# Mutations in a minibinder against a bacterial PqqD family protein

Target, a bacterial PqqD family protein: MEVNLNPTEARVNIPGDVLFHELDGEAVLLNLQTGKYFGLDPMGTRIWQYLVEYGSPGTVYNKLLEEYDVDAERLRADLLALVDQLEAHGLIRLDPSLDNHESKA

Starting binder: PTKPERYRRALENNKNILENLGGKGGEPSVKIMQIMLTLLEELLEYAEEVLEENPEDEEAKELIEEIKEHIRESREDIRRILQ

The predicted pose of the binder on its target:
Amino acid sequence: MEVNLNPTEARVNIPGDVLFHELDGEAVLLNLQTGKYFGLDPMGTRIWQYLVEYGSPGTVYNKLLEEYDVDAERLRADLLALVDQLEAHGLIRLDPSLDNHESKA
Amino acid sequence: PTKPERYRRALENNKNILENLGGKGGEPSVKIMQIMLTLLEELLEYAEEVLEENPEDEEAKELIEEIKEHIRESREDIRRILQ
Repeated sequence: MEVNLNPTEARVNIPGDVLFHELDGEAVLLNLQTGKYFGLDPMGTRIWQYLVEYGSPGTVYNKLLEEYDVDAERLRADLLALVDQLEAHGLIRLDPSLDNHESKA
Repeated sequence: PTKPERYRRALENNKNILENLGGKGGEPSVKIMQIMLTLLEELLEYAEEVLEENPEDEEAKELIEEIKEHIRESREDIRRILQ
């Protein structure tokens, strides 16, 4: 099933129950609620860090496109697959509602 | 739930099972194994503190033994890969 992510409409929230440890570009996530460990290779680790920093899969996609001179469709598919896996395992929460801005208070 | 309660639930559910996300299925790298070992050692430290304050907690004793076994296995796996 393909999911159309609108870059400006999805917001990523990281539950406080997720621990992250990184070593030399690879990482492990621990879901404290389930006691399960999840490994991330270098690309997955970068995606996670960008999701934490920017909160928007669309922004992360654009940043990855700038860093990798690769097929945009493959990159999009890989990003969406990882986001789906992260959500399925309770490591992130996707909120499709958006507060379009106005100037921010 | 408070922070101690969340850690206790993680101890109770700890399977020492790692799933790789986003990449090809396959064996975890040595780095991934080392990170997982670090996380297991942190959980063990917490579990020992819980037991120290509540020595009659039999579930904590069992979890500590399971975590120690997982740590031993992880150290052995890392050693075999690095030889």

All structures and binding changes described here were computed from predicted interfaces, and none was measured.

## Round 1: L to H at position 21, L to R at position 40

In the binder's short strand, L21 lay against target F38, L40, L82 and Q85 and paired its backbone with G39. Binder L40, in the second helix, only grazed target Y37. The two mutations reduced predicted binding. No reliable pose emerged, so the cause remained unclear.

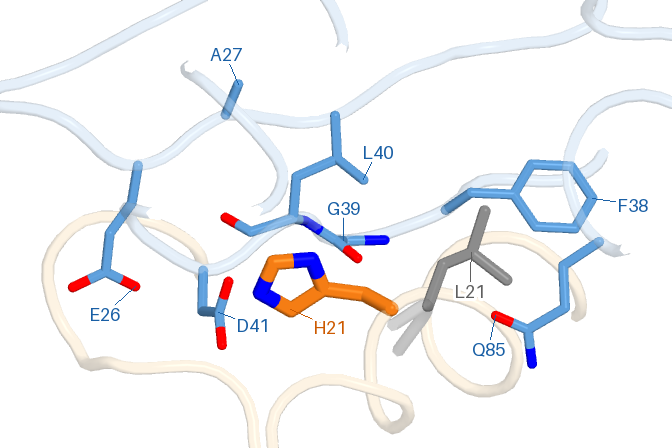
L to H at position 21, overlaid on the earlier pose near target F38, L40 and Q85, with the old side chain gray, the new orange and target residues blue. Dashes in these pictures mark polar contacts in a single prediction; the text counts only contacts that most of the models share.

## Round 2: I to T at position 35, L to Y at position 40

Second-helix residue I35 contacted target H21, E22, L23, A27 and V28, while binder L40 brushed target Y37. Together, the mutations were expected to hurt greatly. The variant could not be placed with confidence. Smaller, polar threonine may have covered this patch poorly, but neither mutation was tested alone.

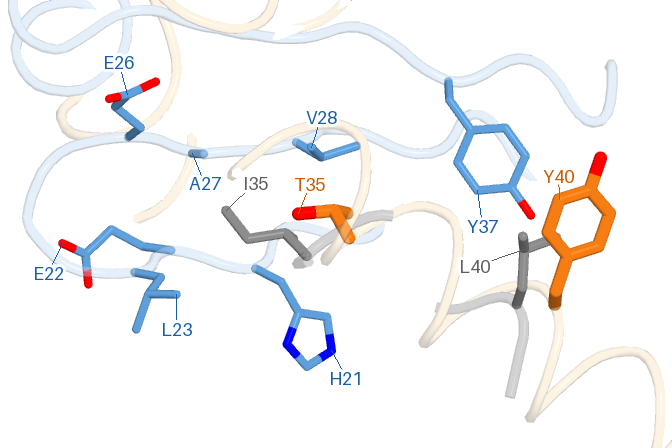
I to T at position 35 and L to Y at position 40, overlaid on the earlier pose near target L23, V28 and Y37.

## Round 3: R to H at position 6, Y to H at position 7

In the binder's first helix, R6 formed a salt bridge with target D17, and Y7 had no consistent partner. Predicted binding was essentially unchanged. H6 hydrogen-bonded to target D17 and touched L32, and binder K15 gained a backbone bond to target G35, possibly offsetting the lost bridge. The starting design was retained.

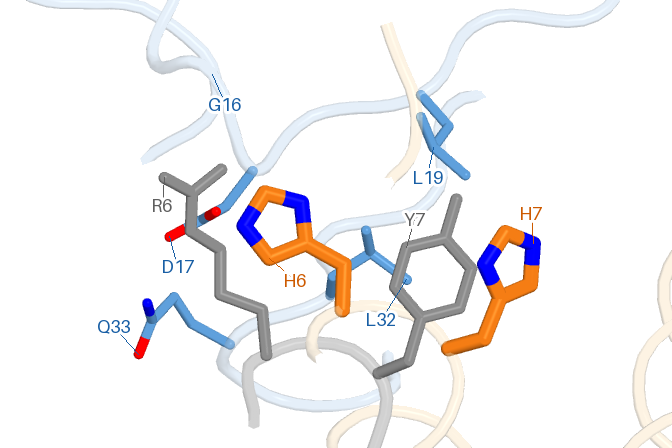
R to H at position 6 and Y to H at position 7, with target D17 and L32.

## Round 4: N to L at position 13, G to W at position 22

Binder N13 hydrogen-bonded to the backbone of target Q33, and the backbone of binder G22 to target Q85. This pair reduced predicted binding and left the pose uncertain. Leucine's side chain cannot hydrogen-bond, and tryptophan restricts a glycine loop, so either could have contributed.

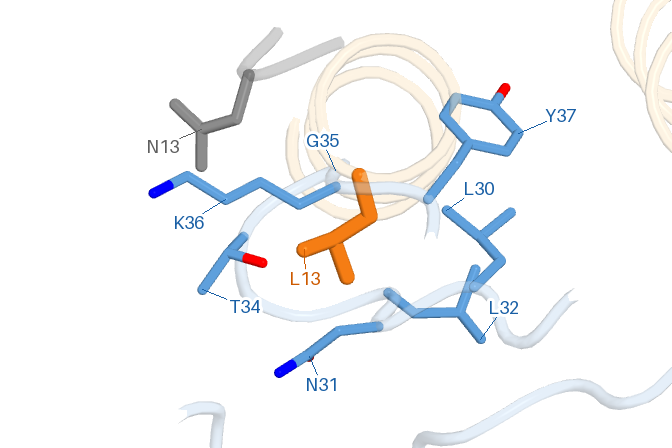
N to L at position 13, overlaid on the earlier pose near target T34, G35 and Y37.

## Round 5: R to N at position 6, Q to K at position 34

Binder R6 paired with target D17, while Q34, in the second helix, scarcely reached target L23. Predicted binding improved, making this the best design so far. N6 hydrogen-bonded to the backbone of target Q33, and K34 rested on target L23. Binder T2, R9 and A10 gained contacts, although two with target E26 disappeared. The first helix may have settled more favorably, but neither mutation could be credited alone.

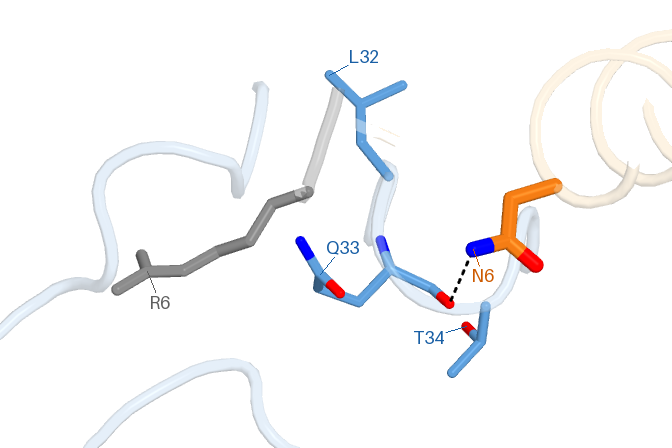
R to N at position 6 near target Q33, with the old binder overlaid on the new pose.

## Round 6: Y to R at position 46

Y46, in the binder's second helix, lay against target L19 and L32. Arginine greatly improved predicted binding and was carried forward. R46 still touched target L19 and added a hydrogen bond to the backbone of G16, while binder A10 and L43 gained contact with target L30. Arginine probably suited this site because its stem could cover a leucine while its tip reached an exposed loop carbonyl.

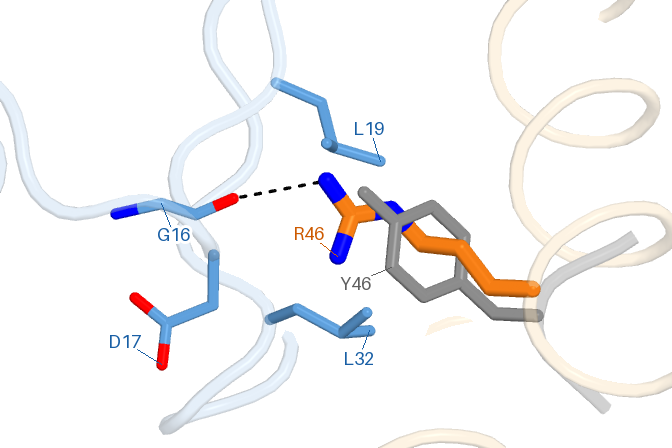
Y to R at position 46, with target G16, L19 and L32.

## Round 7: L to Q at position 21, L to P at position 39

Binder L21 contacted target F38, G39, L40 and Q85, and binder L39 sat among target L19, H21, V28 and Y37. Predicted binding was sharply reduced. In an altered pose, Q21 only skimmed target K36, and P39 retained just target L19 and H21. Proline, which lacks a backbone hydrogen-bond donor, may have distorted the second helix.

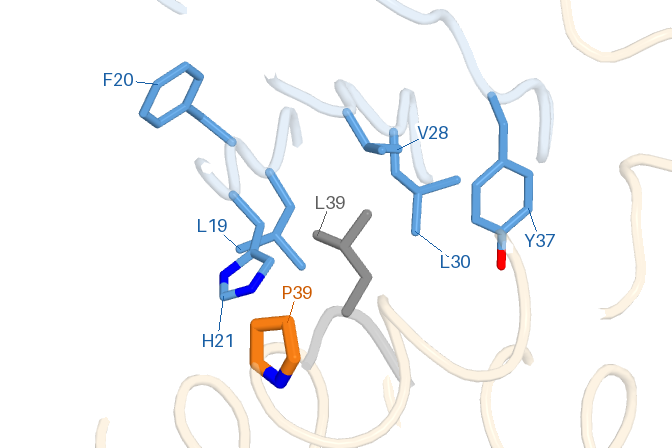
L to P at position 39, with target L19, H21, V28 and Y37.

## Round 8: R to H at position 9

First-helix residue R9 rested on target G35. Histidine was expected to hurt. H9 hardly reached target T34 and G35, and binder K31 and I35 each lost a contact. The shorter side chain probably could not span the gap as arginine had.

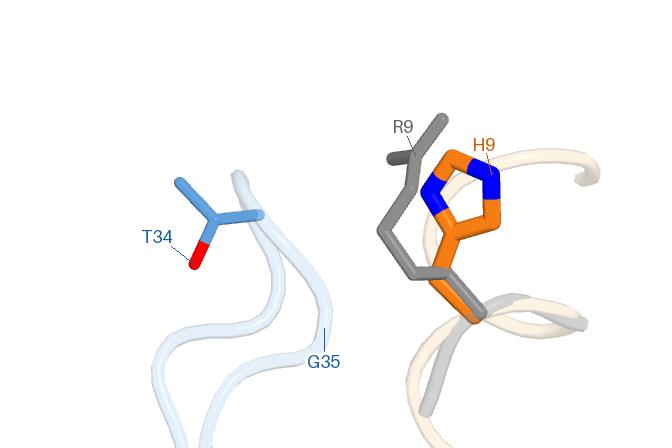
R to H at position 9, with target T34 and G35.

## Round 9: I to R at position 32, E to Q at position 42

In the second helix, I32 lightly touched target E26 and V28, and E42 lay against target L19. The mutations improved predicted binding, and both entered the best design so far. R32 formed a salt bridge with target E26, while Q42 hydrogen-bonded to the backbone of target F20, which binder L39 now also touched. The complementary charge, the amide's ability to donate a hydrogen bond, or both could explain the gain.

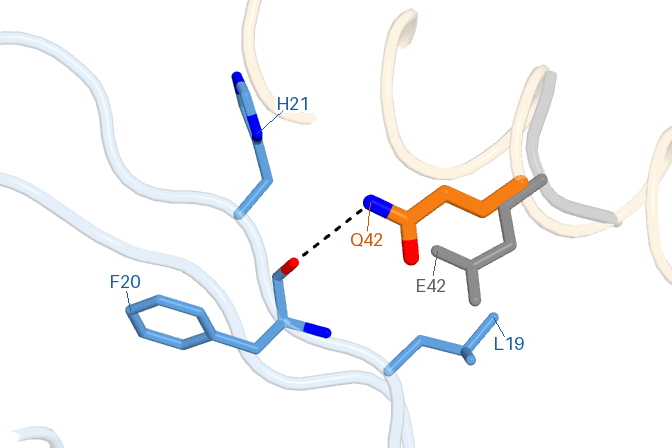
E to Q at position 42, with target L19, F20 and H21.

## Round 10: R to L at position 32, L to Q at position 39

Binder R32 paired with target E26, and binder L39 nestled among target L19, F20, H21, V28 and Y37. A large reduction in predicted binding followed, with no dependable pose. Removing a charge pair and placing an amide in a mostly hydrophobic patch were both plausible causes.

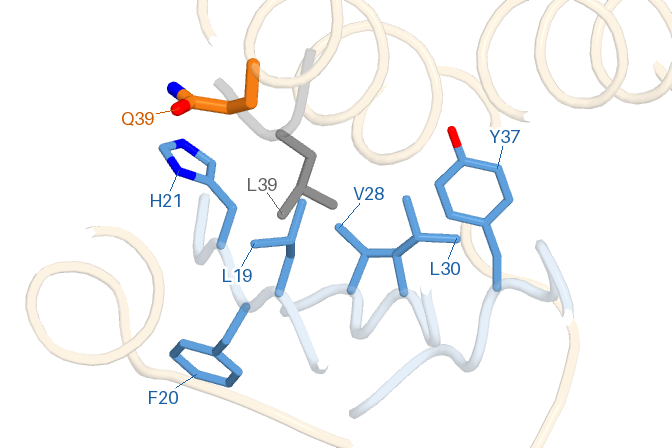
L to Q at position 39, with target L19, V28 and Y37.

## Round 11: R to D at position 9, N to D at position 13

Binder R9 touched target G35, while N13 hydrogen-bonded to that residue's backbone and leaned on target Y37. The two aspartates reduced predicted binding. D13 kept the Y37 contact and traded its backbone partner for a salt bridge with target K36, but D9 made only marginal contact. As with histidine, shorter reach at position 9 may have been costly.

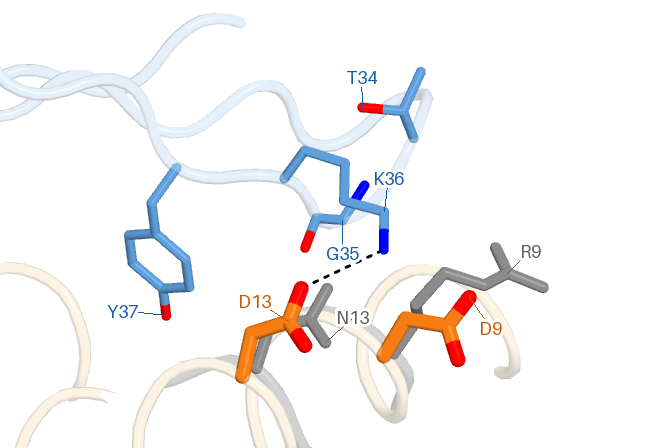
R to D at position 9 and N to D at position 13, with target G35, K36 and Y37.

## Round 12: T to S at position 2, L to R at position 21

Near the binder's N terminus, T2 touched target L32, while binder L21 engaged target F38, G39, L40 and Q85. Predicted binding was about unchanged, and the mutations were not kept. Neither new residue held a steady contact, and binder L18 and E19 lost target F38, although R46 gained target L32. The contacts did not explain this tolerance.

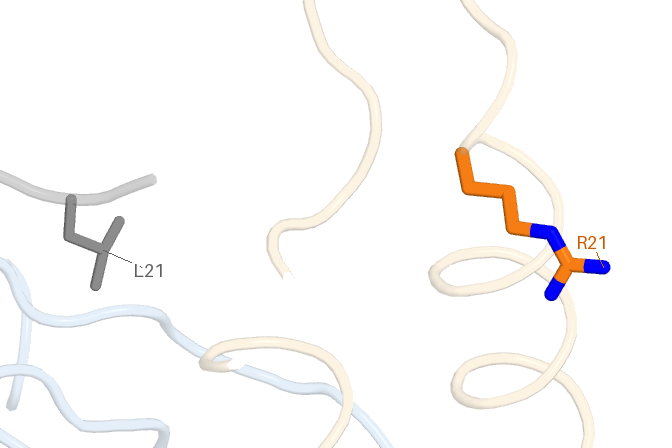
L to R at position 21, with the old binder overlaid on the new pose.

## Round 13: E to N at position 19, L to M at position 39

Binder E19 paired its backbone with target Y37 and G39 and touched F38. Binder L39 occupied the patch around target V28. These mutations were expected to hurt. N19 lost the bond to target Y37, and M39 gained target L30 but lost F20, H21 and V28. Weaker strand pairing or a poorer fit of unbranched methionine may have been responsible.

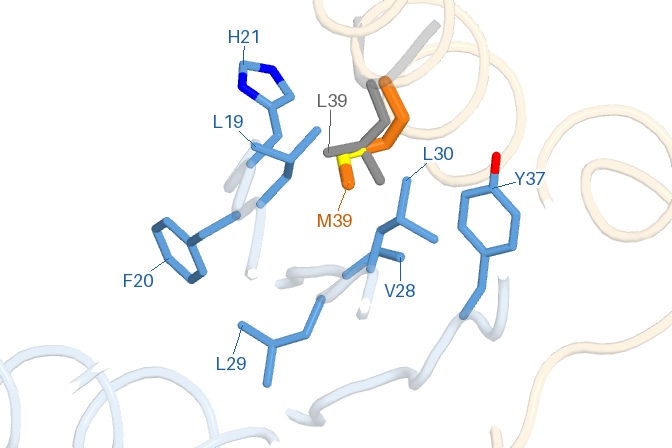
L to M at position 39, with target L19, V28, L30 and Y37.

## Round 14: E to A at position 27

E27 lay in a binder loop without a lasting target contact. Alanine left predicted binding effectively unchanged and was not adopted. A27 also lacked a partner, suggesting that this side chain mattered little to the interface.

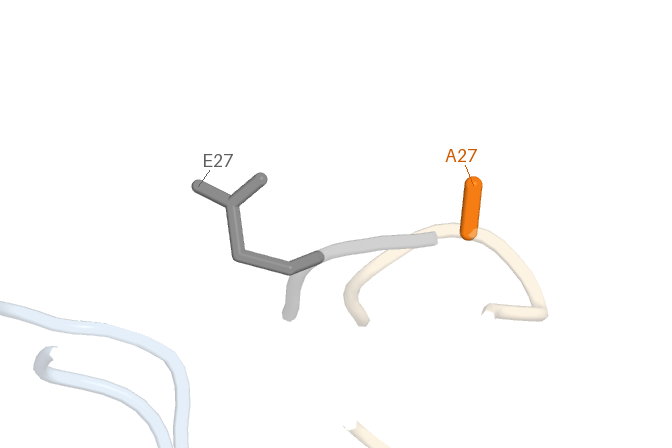
E to A at position 27, with the old binder overlaid on the new pose.

## Round 15: L to Y at position 39, L to V at position 43

Binder L39 filled the patch around target V28, and L43, one turn along, contacted target L19, L30 and L32. Predicted binding was greatly reduced. Y39 hydrogen-bonded to the target backbone at L19, H21 and V28, but V43 merely grazed target L30, and binder T2, A10 and L18 lost contacts. A bulky ring beside a shortened neighbor probably disturbed the fit more than the new bonds could repay.

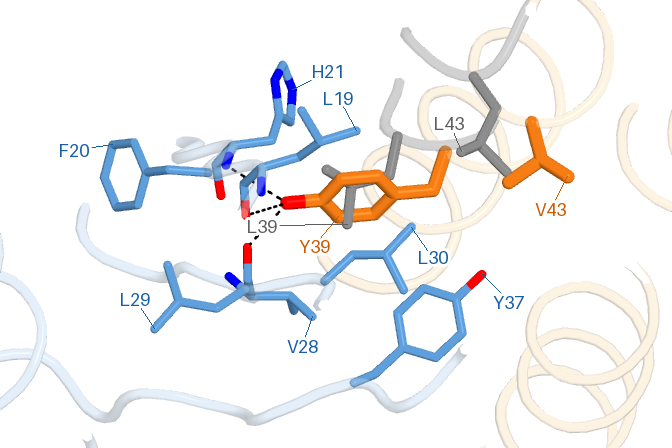
L to Y at position 39 and L to V at position 43, with target L19, H21, V28 and L30.

## Round 16: L to Y at position 21, E to L at position 27

Binder L21 met target F38, G39, L40 and Q85, whereas E27 had no stable partner. The combination reduced predicted binding. Neither replacement engaged the target steadily, and binder L18 and E19 lost target F38. Similar losses were tolerated in round 12, so they did not fully explain the result.

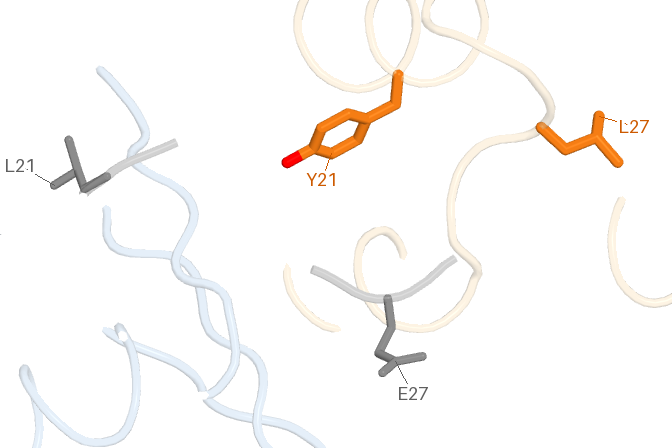
L to Y at position 21 and E to L at position 27, with the old binder overlaid on the new pose.

## Round 17: R to I at position 32, R to Y at position 46

Binder R32 paired with target E26, and R46 contacted target G16 and L19. Restoring both starting residues was expected to hurt severely. I32 only brushed target E26, and Y46 touched just target L32. Losing the salt bridge and the bond to G16 was the likely cause, consistent with rounds 6 and 9.

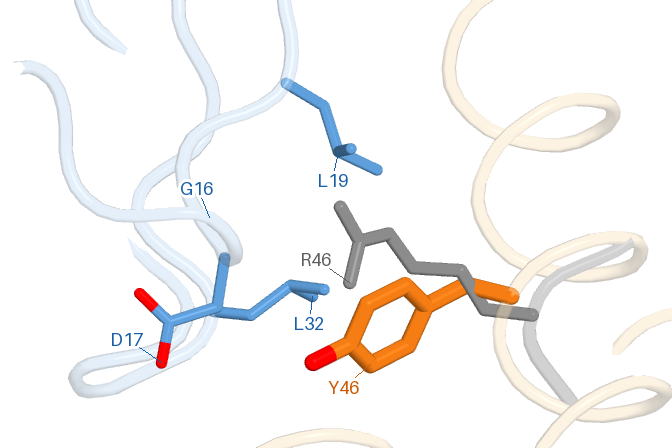
R to Y at position 46, with target G16, L19 and L32.

## Round 18: N to H at position 6, T to A at position 38

Binder N6 rested on target Q33, and T38 on target H21. With predicted binding roughly unchanged, the best design so far stood. H6 and A38 kept the same partners, suggesting that neither contact demanded a particular side chain.

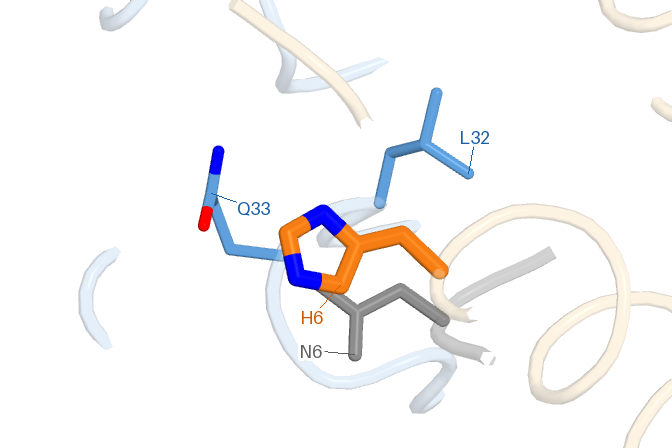
N to H at position 6, with target L32 and Q33.

## Round 19: N to E at position 6, N to Y at position 20

Binder N6 touched target Q33, and strand residue N20 skimmed target G39. These mutations were expected neither to help nor to hurt appreciably, and were not kept. E6 retained target Q33 and Y20 settled against target G39, a gain perhaps offset by binder T2 leaving target L32.

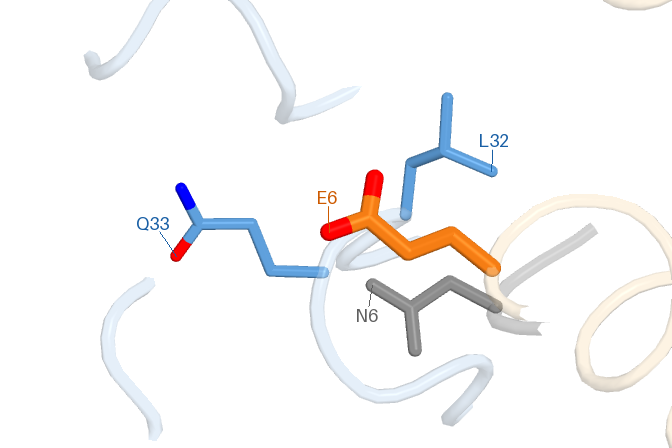
N to E at position 6, with target L32 and Q33.

## The final design and what the predictions favored

The best design overall came from round 9, with predicted binding greatly improved over the start and a confidently modelled interface. It carried R to N at position 6, I to R at position 32, Q to K at position 34, E to Q at position 42 and Y to R at position 46.

Final binder: PTKPENYRRALENNKNILENLGGKGGEPSVKRMKIMLTLLEQLLERAEEVLEENPEDEEAKELIEEIKEHIRESREDIRRILQ

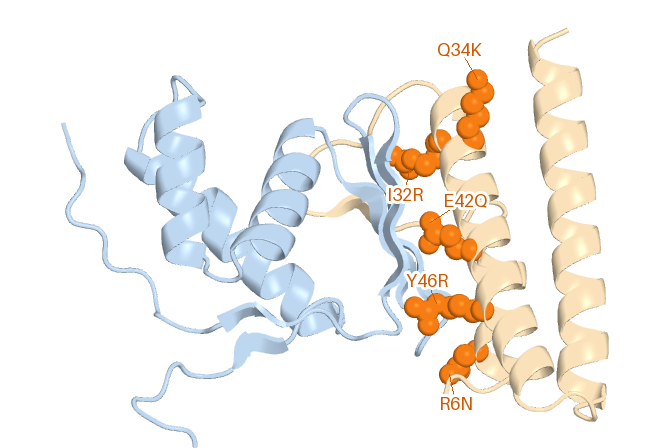
The final complex, with the target pale blue, the binder pale orange and mutated side chains as orange spheres.

The predictions favored an aliphatic center on the binder's second helix, with I35, M36, L39 and L43 covering the target strands around L19, H21, V28, L30 and Y37. Long polar side chains suited its rim. R46, reaching the backbone of target G16, had the clearest support, while R32 opposite target E26 and Q42 beside target F20 helped as a pair, as did N6 and K34.

Elsewhere, the favored design kept a long arginine at position 9 against target G35, hydrogen-bonding amides at positions 13 and 14, and backbone pairing from E19 and L21 to the target strand at Y37 and G39. Binder positions 6, 27 and 38 tolerated some substitutions, and the evidence at position 21 was mixed.

The predictions argued against shortening R9 or removing R32 and R46 together. Every variant replacing I35, L39 or L43 also reduced predicted binding, although each carried two mutations. New hydrogen bonds or salt bridges did not ensure a predicted gain when neighboring packing was lost.